# Design review: a minibinder against an Acidobacteriota DUF3828 protein

The target was a DUF3828 domain-containing protein from Acidobacteriota, possibly a single domain of it. Its site was a set of strands bearing hydrophobic and charged side chains, bordered by loops and a helix. All structures and binding outcomes here were computed, and none was measured in an assay.

Target sequence: MIKAGRASLCAIIALCFFTSLWSQESADDSLPKVALVADNVGPRQIEELTSKSVPRDYAYAWKTMAEALEGNRPNLLGAYFTGFAKDNLVQRIADQKRTGIHTRYVDQGHKLEAIFYSPAGDAMQLRDRARLEIQIMDGSSVIHREQVNLQYLVLMTPGADRWLVRDLETTPEVHP

Starting binder: SIKKIFKEIEKEFKKLEKKVKGNKDMDLEDVLDLLDKILFKKSLDDFEDNYGDEFDDYAEEFMGMKFKLYAQIIEVVDKR

Folding the sequences together gives this model.
């Protein structure tokens, strides 16, 4: 009686339990908060799935970048970065290693505005207004701390199963 | 001067644009890699290293140009 039918039921229950745990873990508070505004993006109209996947993938890109910069681990970047953005971050980590520092971000949120969505749906340009505390670390010592409001110009392109950040560069902040 | 560098980037961009219009086998990733090389050669870091205080006057213009050139070349690829 512990044949395929009952074993399948137990496996299904266990799988559902593990799936529930994984879903709860992926929604933890350590993930950067990203709010997407796409009301006026064009020329392509944003799809509902894209409007959910872009801010999710951008949040994971920031989490990944923060981990890579804090740990001096450039090999993490390929999960969410490509092109110029990846190359710049790899170089930034090489510079950190050479000078004996690392960077820690305290992410306080992102207001992400979609500005351009290509007709083919294969590129999106966005403006990110990010609120961050940036800490420069020497070992466990914070040697510099700065609260910033930064604006980023962002280019994202699809990868196999997620959006990737291809360009991520600060613009000069304009203060009234 | 930084204005000369901007003109060189525009010139290189026009060459890329023409090449892309004439070659439908170049996918978006290939085209963006080529544009990145044009822009990376003239990156903000190169401007700051070579032009110092003059760089601050043009940094916003440079970033605006990059944003515009990405949109332009992406539309060229999509409209072929």
């Amino acid at each position: 009686m512990i044949k395929a039918g009952r074993a399948s039921l137990c496996a299904i229950i266990a799988l559902c339990f593990f799936t529930s745990l994984w879903s709860q873990e992926s929604a933890d508070d350590s993930l950067p908060k990203v709010a997407l505004v796409a009301d006026n993006v064009g020329p392509r109209q944003i799809e509902e799935l894209t409007s959910k996947s872009v801010p999710r993938d951008y949040a994971y890109a920031w989490k990944t970048m923060a981990e890579a910069l804090e740990g001096n681990r450039p090999n993490l970047l390929g999960a969410y970065f490509t092109g110029f953005a990846k190359d710049n971050l790899v170089q930034r980590i090489a510079d950190q290693k050479r000078t004996g520092i690392h960077t820690r971000y305290v992410d306080q949120g992102h207001k992400l505005e979609a500005i351009f969505y290509s007709p083919a749906g294969d590129a999106m340009q966005l403006r990110d207004r990010a609120r961050l505390e940036i800490q420069i670390m020497d070992g466990s010592s914070v040697i510099h701390r700065e609260q910033v409001n930064l604006q980023y110009l962002v280019l994202m392109t699809p990868g196999a199963d997620r959006w990737l950040v291809r360009d991520l560069e600060t613009t000069p902040e304009v203060h009234p | 001067s930084i204005k000369k560098i901007f003109k060189e980037i525009e010139k290189e961009f026009k060459k890329l644009e023409k090449k892309v219009k004439g070659n439908k086998d170049m996918d978006l990733e290939d085209v963006l890699d080529l544009l990145d090389k044009i822009l990376f050669k003239k990156s903000l870091d190169d401007f700051e290293d070579n032009y110092g205080d003059e760089f601050d006057d043009y940094a916003e213009e440079f970033m605006g140009m990059k944003f515009k050139l990405y949109a332009q070349i992406i539309e060229v690829v999509d409209k072929r």

The 80-residue binder met the site with its second helix. Each mutant was compared with the reference, meaning the best design up to that point, and all changes were to the binder.

## 1. Isoleucine 74 to lysine

Binder Ile74 rested against target Phe116 and Ala123. With lysine there, predicted affinity decreased sharply. The mutant could not be placed reliably on the target, probably because a charge was poorly suited to this hydrophobic contact.

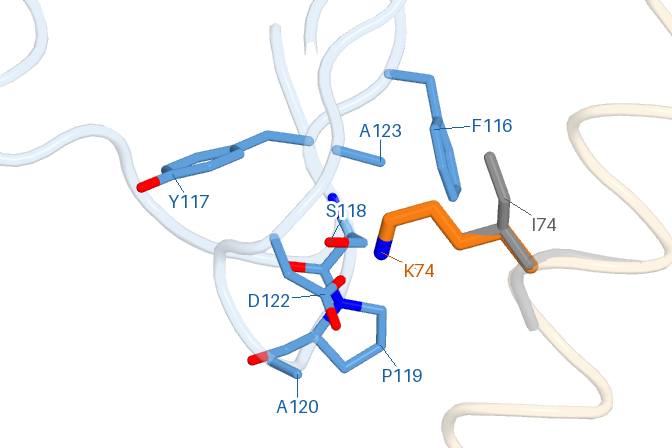
Isoleucine 74 (gray) to lysine (orange), overlaid on the reference pose, with target residues including Phe116 and Ala123 in blue. Each close-up shows one of several predicted models, with close polar atoms joined by dashes; the discussion ignores those that don't recur across predictions.

## 2. Aspartate 36 to glutamate

Binder Asp36 formed a salt bridge with target Arg166 and a hydrogen bond to the backbone of target Phe84. Predicted affinity increased, and this mutant became the reference. Glu36 kept the bridge and lay against Phe84, as binder Leu39 now did, while binder Phe67 gained contact with target Val154 and Leu155. The extra methylene may have let the helix settle better without giving up the charge pair.

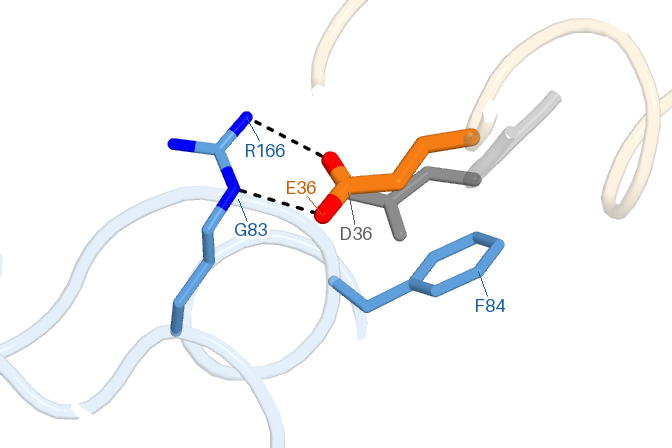
Aspartate 36 to glutamate, beside target Phe84 and Arg166.

## 3. Leucine 28 to tyrosine

Binder Leu28 leaned on target Asp122. Tyrosine brought a large decrease in predicted affinity. It hydrogen-bonded to the Asp122 backbone and reached target Thr157, and binder Glu29 gained a salt bridge with target Arg166. However, binder Tyr70 lost its hydrogen bond to target Asp167, and binder Ile74 and Glu75 came away from target Phe116. Fitting the ring probably disturbed the rest of the helix.

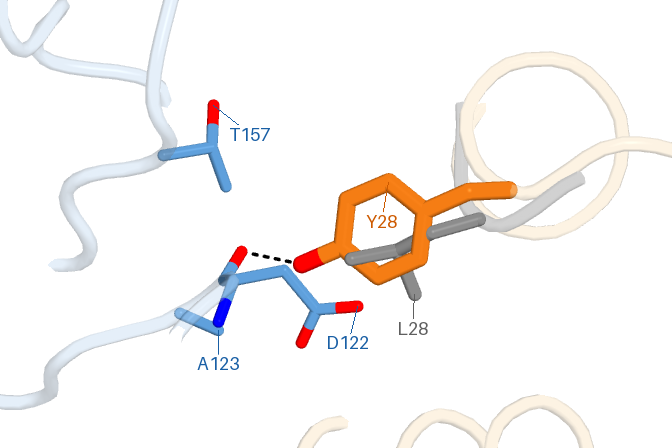
Leucine 28 to tyrosine, near target Asp122 and Thr157.

## 4. Glutamate 60 to glutamine

In the reference, binder Glu60 only grazed target Pro172. Predicted affinity was essentially unchanged, so the change was not kept. Gln60 sat against Pro172 and binder Met63 reached target Leu153, but neither these contacts nor the lost charge seemed to matter much.

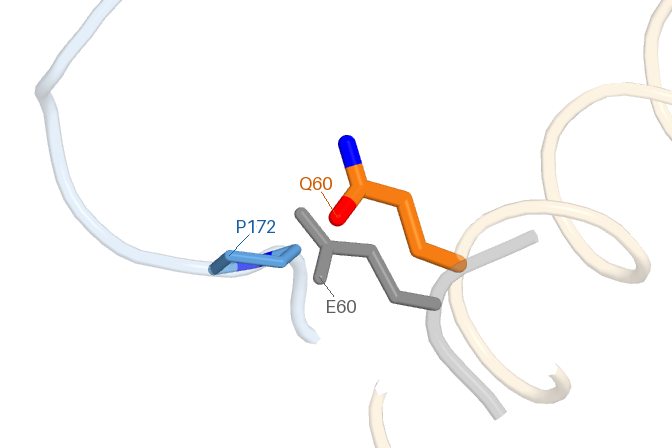
Glutamate 60 to glutamine, next to target Pro172.

## 5. Tyrosine 70 to tryptophan

Binder Tyr70 lay across target Leu155 and Asp167, hydrogen-bonding to the latter. Predicted affinity decreased greatly. Tryptophan touched both residues and target Gln125, but the hydrogen bond was gone, as were some binder contacts with target Phe84 and Val154. The missing hydroxyl and the wider ring may both have contributed.

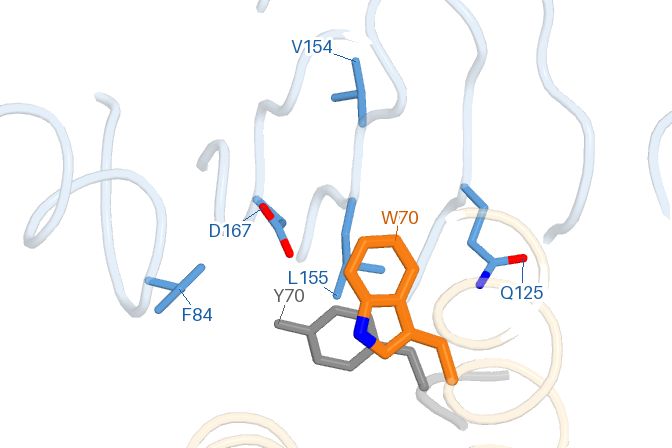
Tyrosine 70 to tryptophan, among target Gln125, Leu155 and Asp167.

## 6. Aspartate 78 to valine

Binder Asp78 sat against Pro119 and Ala120 in a target loop and hydrogen-bonded to the Ala120 backbone, close to the like charge of target Asp122. Valine caused a steep decrease in predicted affinity. It only brushed Pro119, and binder Glu75 lost contact with target Phe116. Losing the hold on the loop apparently outweighed any relief from repulsion.

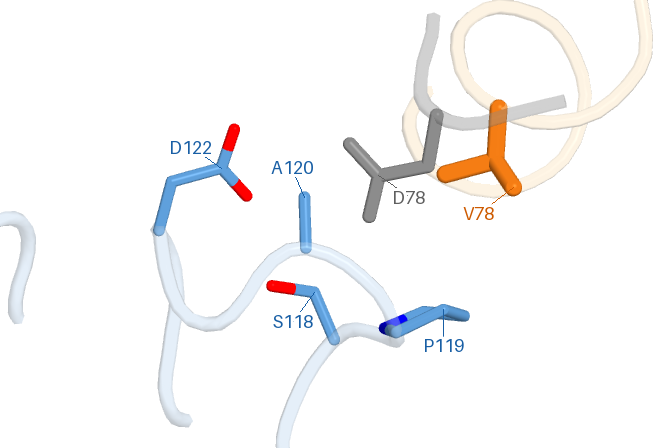
Aspartate 78 to valine, by target Pro119, Ala120 and Asp122.

## 7. Aspartate 78 to threonine

The same aspartate, with its bond to target Ala120, was next replaced by a small polar residue. Predicted affinity decreased. Thr78 packed against target Pro119 without bonding to Ala120, and binder Met63 lost contact with target Thr171. The hydroxyl probably lacked the reach to replace the carboxylate.

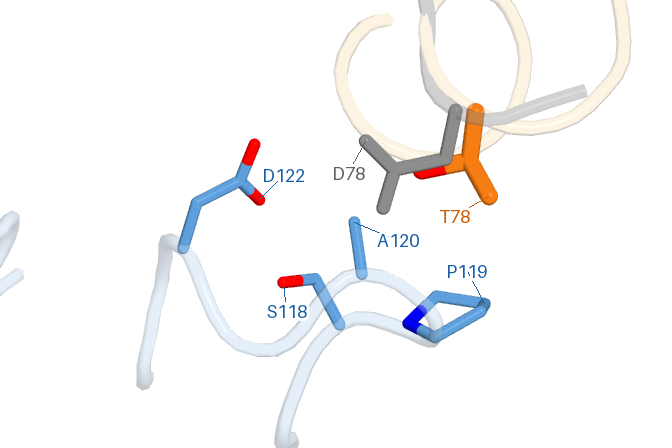
Aspartate 78 to threonine, with target Pro119, Ala120 and Asp122.

## 8. Aspartate 78 to asparagine

Here the binder carboxylate beside target Ala120 and Asp122 became an amide of similar shape. The result was an increase in predicted affinity, and Asn78 joined Glu36 in the reference. Asparagine preserved the loop packing and the backbone bond while adding a hydrogen bond to Asp122. It likely turned a repulsive neighbor into a partner.

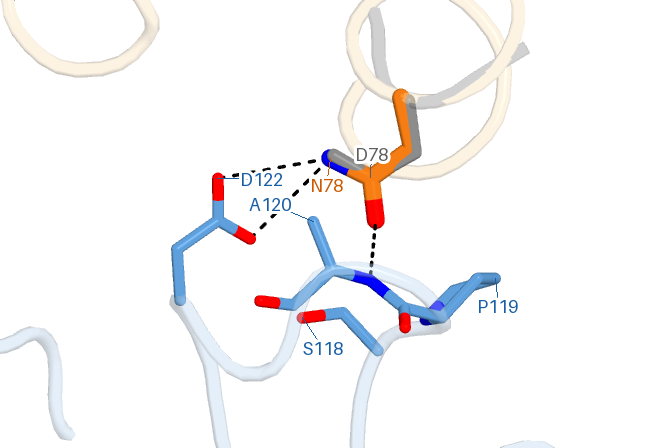
Aspartate 78 to asparagine, facing target Pro119, Ala120 and Asp122.

## 9. Glutamate 75 to glutamine

Binder Glu75 touched target Phe116 and Pro119. Predicted affinity held about level, and the reference stood. Glutamine made the same contacts, suggesting that the charge here was dispensable.

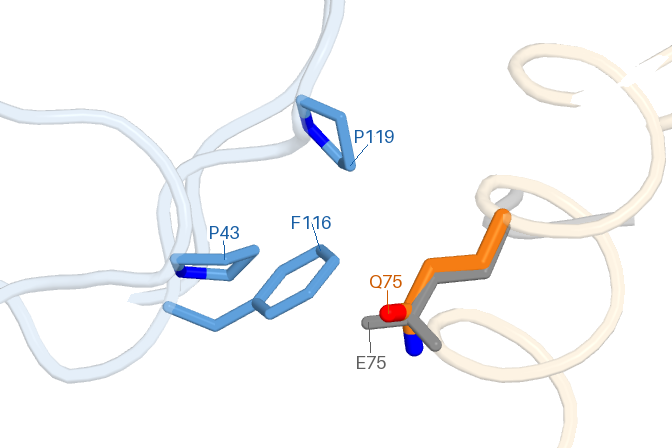
Glutamate 75 to glutamine, alongside target Phe116 and Pro119.

## 10. Leucine 28 to methionine, glutamate 29 to proline, aspartate 33 to glutamate

Binder Leu28 contacted target Asp122, while binder Glu29 skimmed target Arg166 and binder Asp33 formed a salt bridge with it. Together, the changes decreased predicted affinity. All three new residues made only marginal contact, and binder Glu36 and Leu39 no longer packed against target Phe84. The lost bridge or proline's constraint on the helix could have been responsible, but their effects could not be separated.

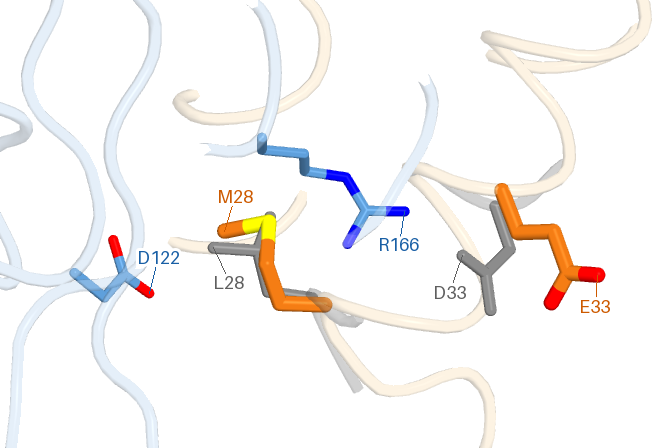
Leucine 28 to methionine and aspartate 33 to glutamate, with target Asp122 and Arg166.

## 11. Phenylalanine 67 to lysine

Binder Phe67 covered target Gln125, Leu153, Val154, Leu155 and Asp167, and its backbone hydrogen-bonded to Gln125. Predicted affinity decreased with lysine. The backbone bond survived, but the side chain left that patch for target Ile115, near the positive charge of target Arg127. Lost hydrophobic packing and repulsion were the likely costs.

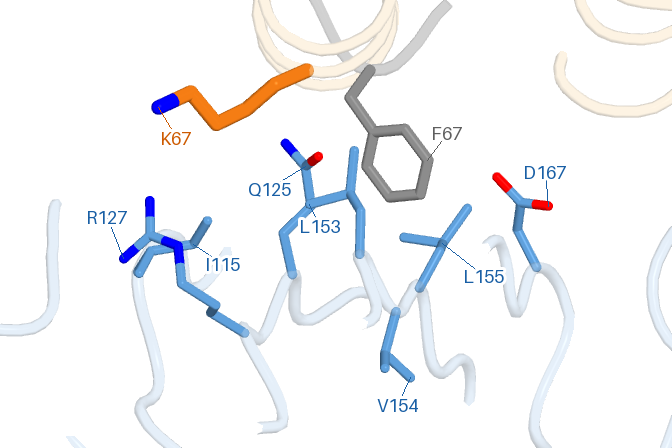
Phenylalanine 67 to lysine, amid target Ile115, Gln125, Arg127, Leu153 and Leu155.

## 12. Leucine 32 to valine

Binder Leu32 lay along target Arg166. Predicted affinity decreased steeply. Valine still touched Arg166, though binder Leu39 lost target Phe84. The contacts did not explain so large an effect, but valine's shorter reach and lower helix propensity may have played a part.

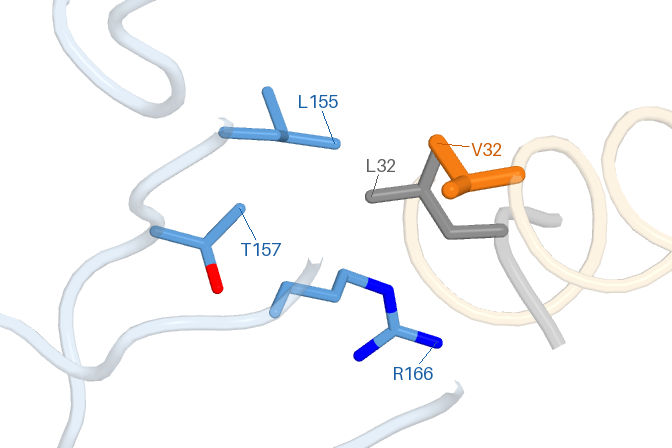
Leucine 32 to valine, near target Leu155, Thr157 and Arg166.

## 13. Leucine 32 to glutamine, leucine 39 to arginine, asparagine 78 to tryptophan

Binder Leu32 and Leu39 touched target Arg166 and Phe84 respectively, and binder Asn78 bonded to target Ala120 and Asp122. A large decrease in predicted affinity followed. No dependable pose emerged, so no single change could be blamed. Making two hydrophobic contacts polar while crowding the loop was a plausible cause.

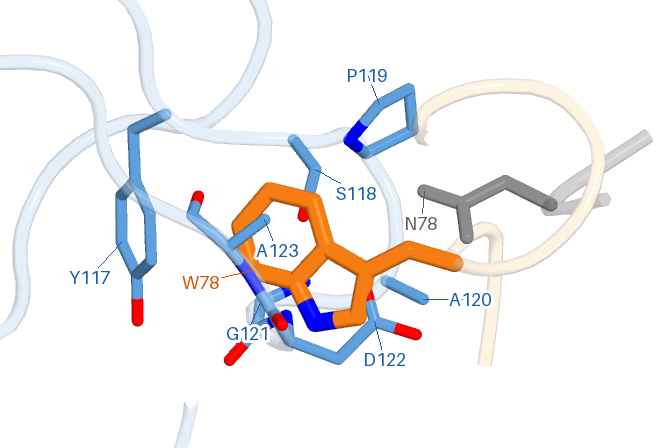
Asparagine 78 to tryptophan, overlaid on the reference pose near target Pro119, Ala120 and Asp122.

## 14. Leucine 28 to asparagine

Binder Leu28, resting on target Asp122, gave way to a small amide. This decreased predicted affinity. Asn28 hydrogen-bonded to Asp122, and binder Glu29 paired with target Arg166. As with tyrosine, new polar contacts apparently did not make up for leucine's fit.

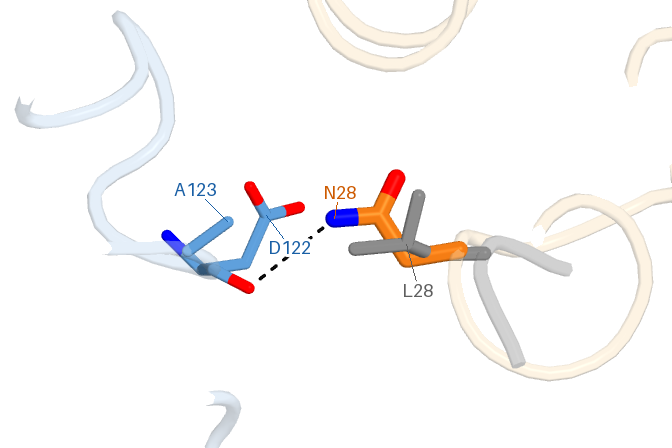
Leucine 28 to asparagine, beside target Asp122 and Ala123.

## 15. Asparagine 78 to histidine

Binder Asn78 held the target loop through hydrogen bonds to Ala120 and Asp122. With histidine, predicted affinity decreased sharply. The ring touched only target Pro119, probably because it could not present its nitrogens in the geometry those bonds required.

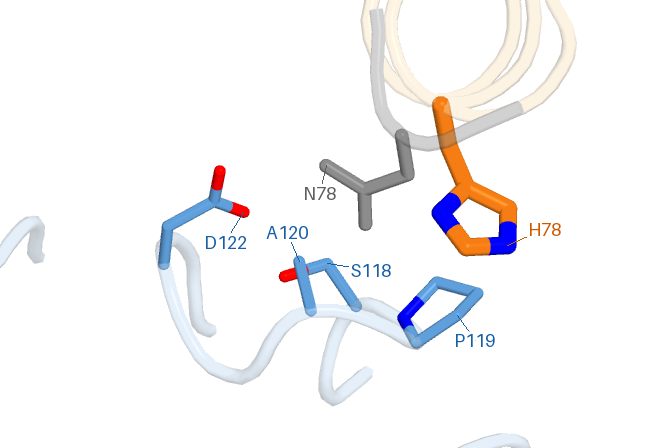
Asparagine 78 to histidine, by target Pro119, Ala120 and Asp122.

## 16. Glutamate 29 to aspartate, serine 43 to valine, methionine 63 to isoleucine

On the binder, Glu29 grazed target Arg166, Ser43 had no lasting target contact, and Met63 touched target Leu153, Glu169 and Thr170. Predicted affinity increased, and all three changes entered the reference. Asp29 formed a salt bridge with Arg166, Val43 stayed off the interface, and Ile63 kept only Glu169, against which binder Lys66 now also packed. The bridge may have helped, although no mutant isolated it, and bridges from this position had not rescued mutants 3 and 14.

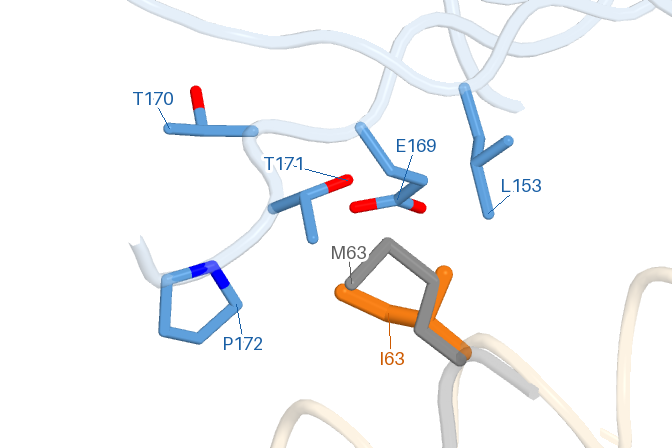
Methionine 63 to isoleucine, with target Leu153, Glu169 and Thr170.

## 17. Leucine 28 to threonine, isoleucine 63 to leucine, tyrosine 70 to lysine

Binder Leu28 met target Asp122, binder Ile63 met target Glu169, and binder Tyr70 met target Leu155 and Asp167. The combination decreased predicted affinity. The binder shifted, with Thr28 brushing target Arg166, Leu63 touching target Leu153 and Thr171, and Lys70 keeping Leu155 while forming a salt bridge with Asp167. Binder Asp33 and Glu36 both lost their bridges to Arg166, which may have outweighed the new pairing, though no one change could be singled out.

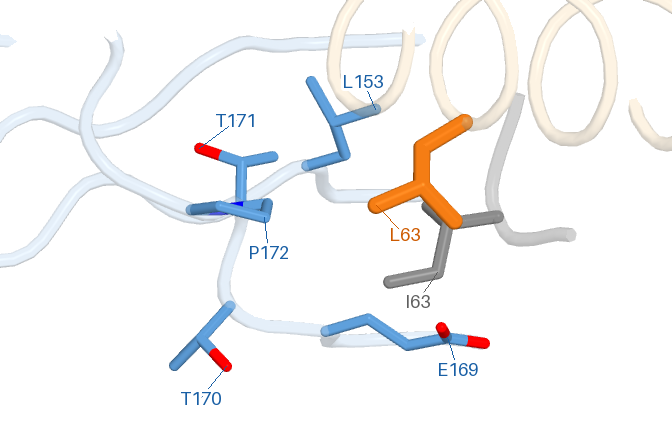
Isoleucine 63 to leucine, near target Leu153, Glu169 and Thr171.

## The best design and what the predictions favored

Mutant 16 was the best overall, with a confidently modelled interface and a large increase in predicted affinity over the start. It carried glutamate 29 to aspartate, aspartate 36 to glutamate, serine 43 to valine, methionine 63 to isoleucine and aspartate 78 to asparagine.

Final binder: SIKKIFKEIEKEFKKLEKKVKGNKDMDLDDVLDLLEKILFKKVLDDFEDNYGDEFDDYAEEFIGMKFKLYAQIIEVVNKR

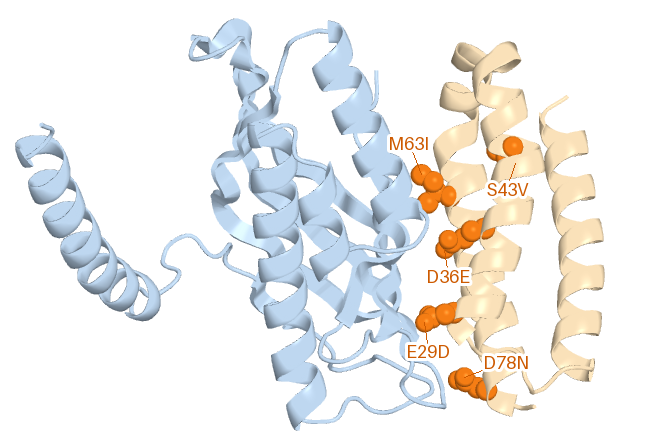
The final complex, with the target pale blue, the binder pale orange and side chains differing from the start as orange spheres.

Around target Arg166, the predictions favored acidic binder residues at 29, 33 and 36, with glutamate at 36, and leucine at 32. They favored hydrophobic cover of the target strands: binder Phe67 over Leu153 to Leu155, Tyr70 on Leu155 with a hydrogen bond to Asp167, and Ile74 on Phe116 and Ala123. Binder Leu39 and Phe40 lay against target Phe84, though neither was tested alone. At the target loop, the preferred binder residues were leucine at 28 and asparagine at 78, whose amide bonded to both Ala120 and Asp122. Binder positions 60 and 75 accepted either glutamate or glutamine.

The predictions disfavored lysine at 67 or 74, tryptophan at 70, valine at 32, trading Leu28 for a hydrogen-bonding residue, and side chains at 78 that gave up the bond to the target backbone.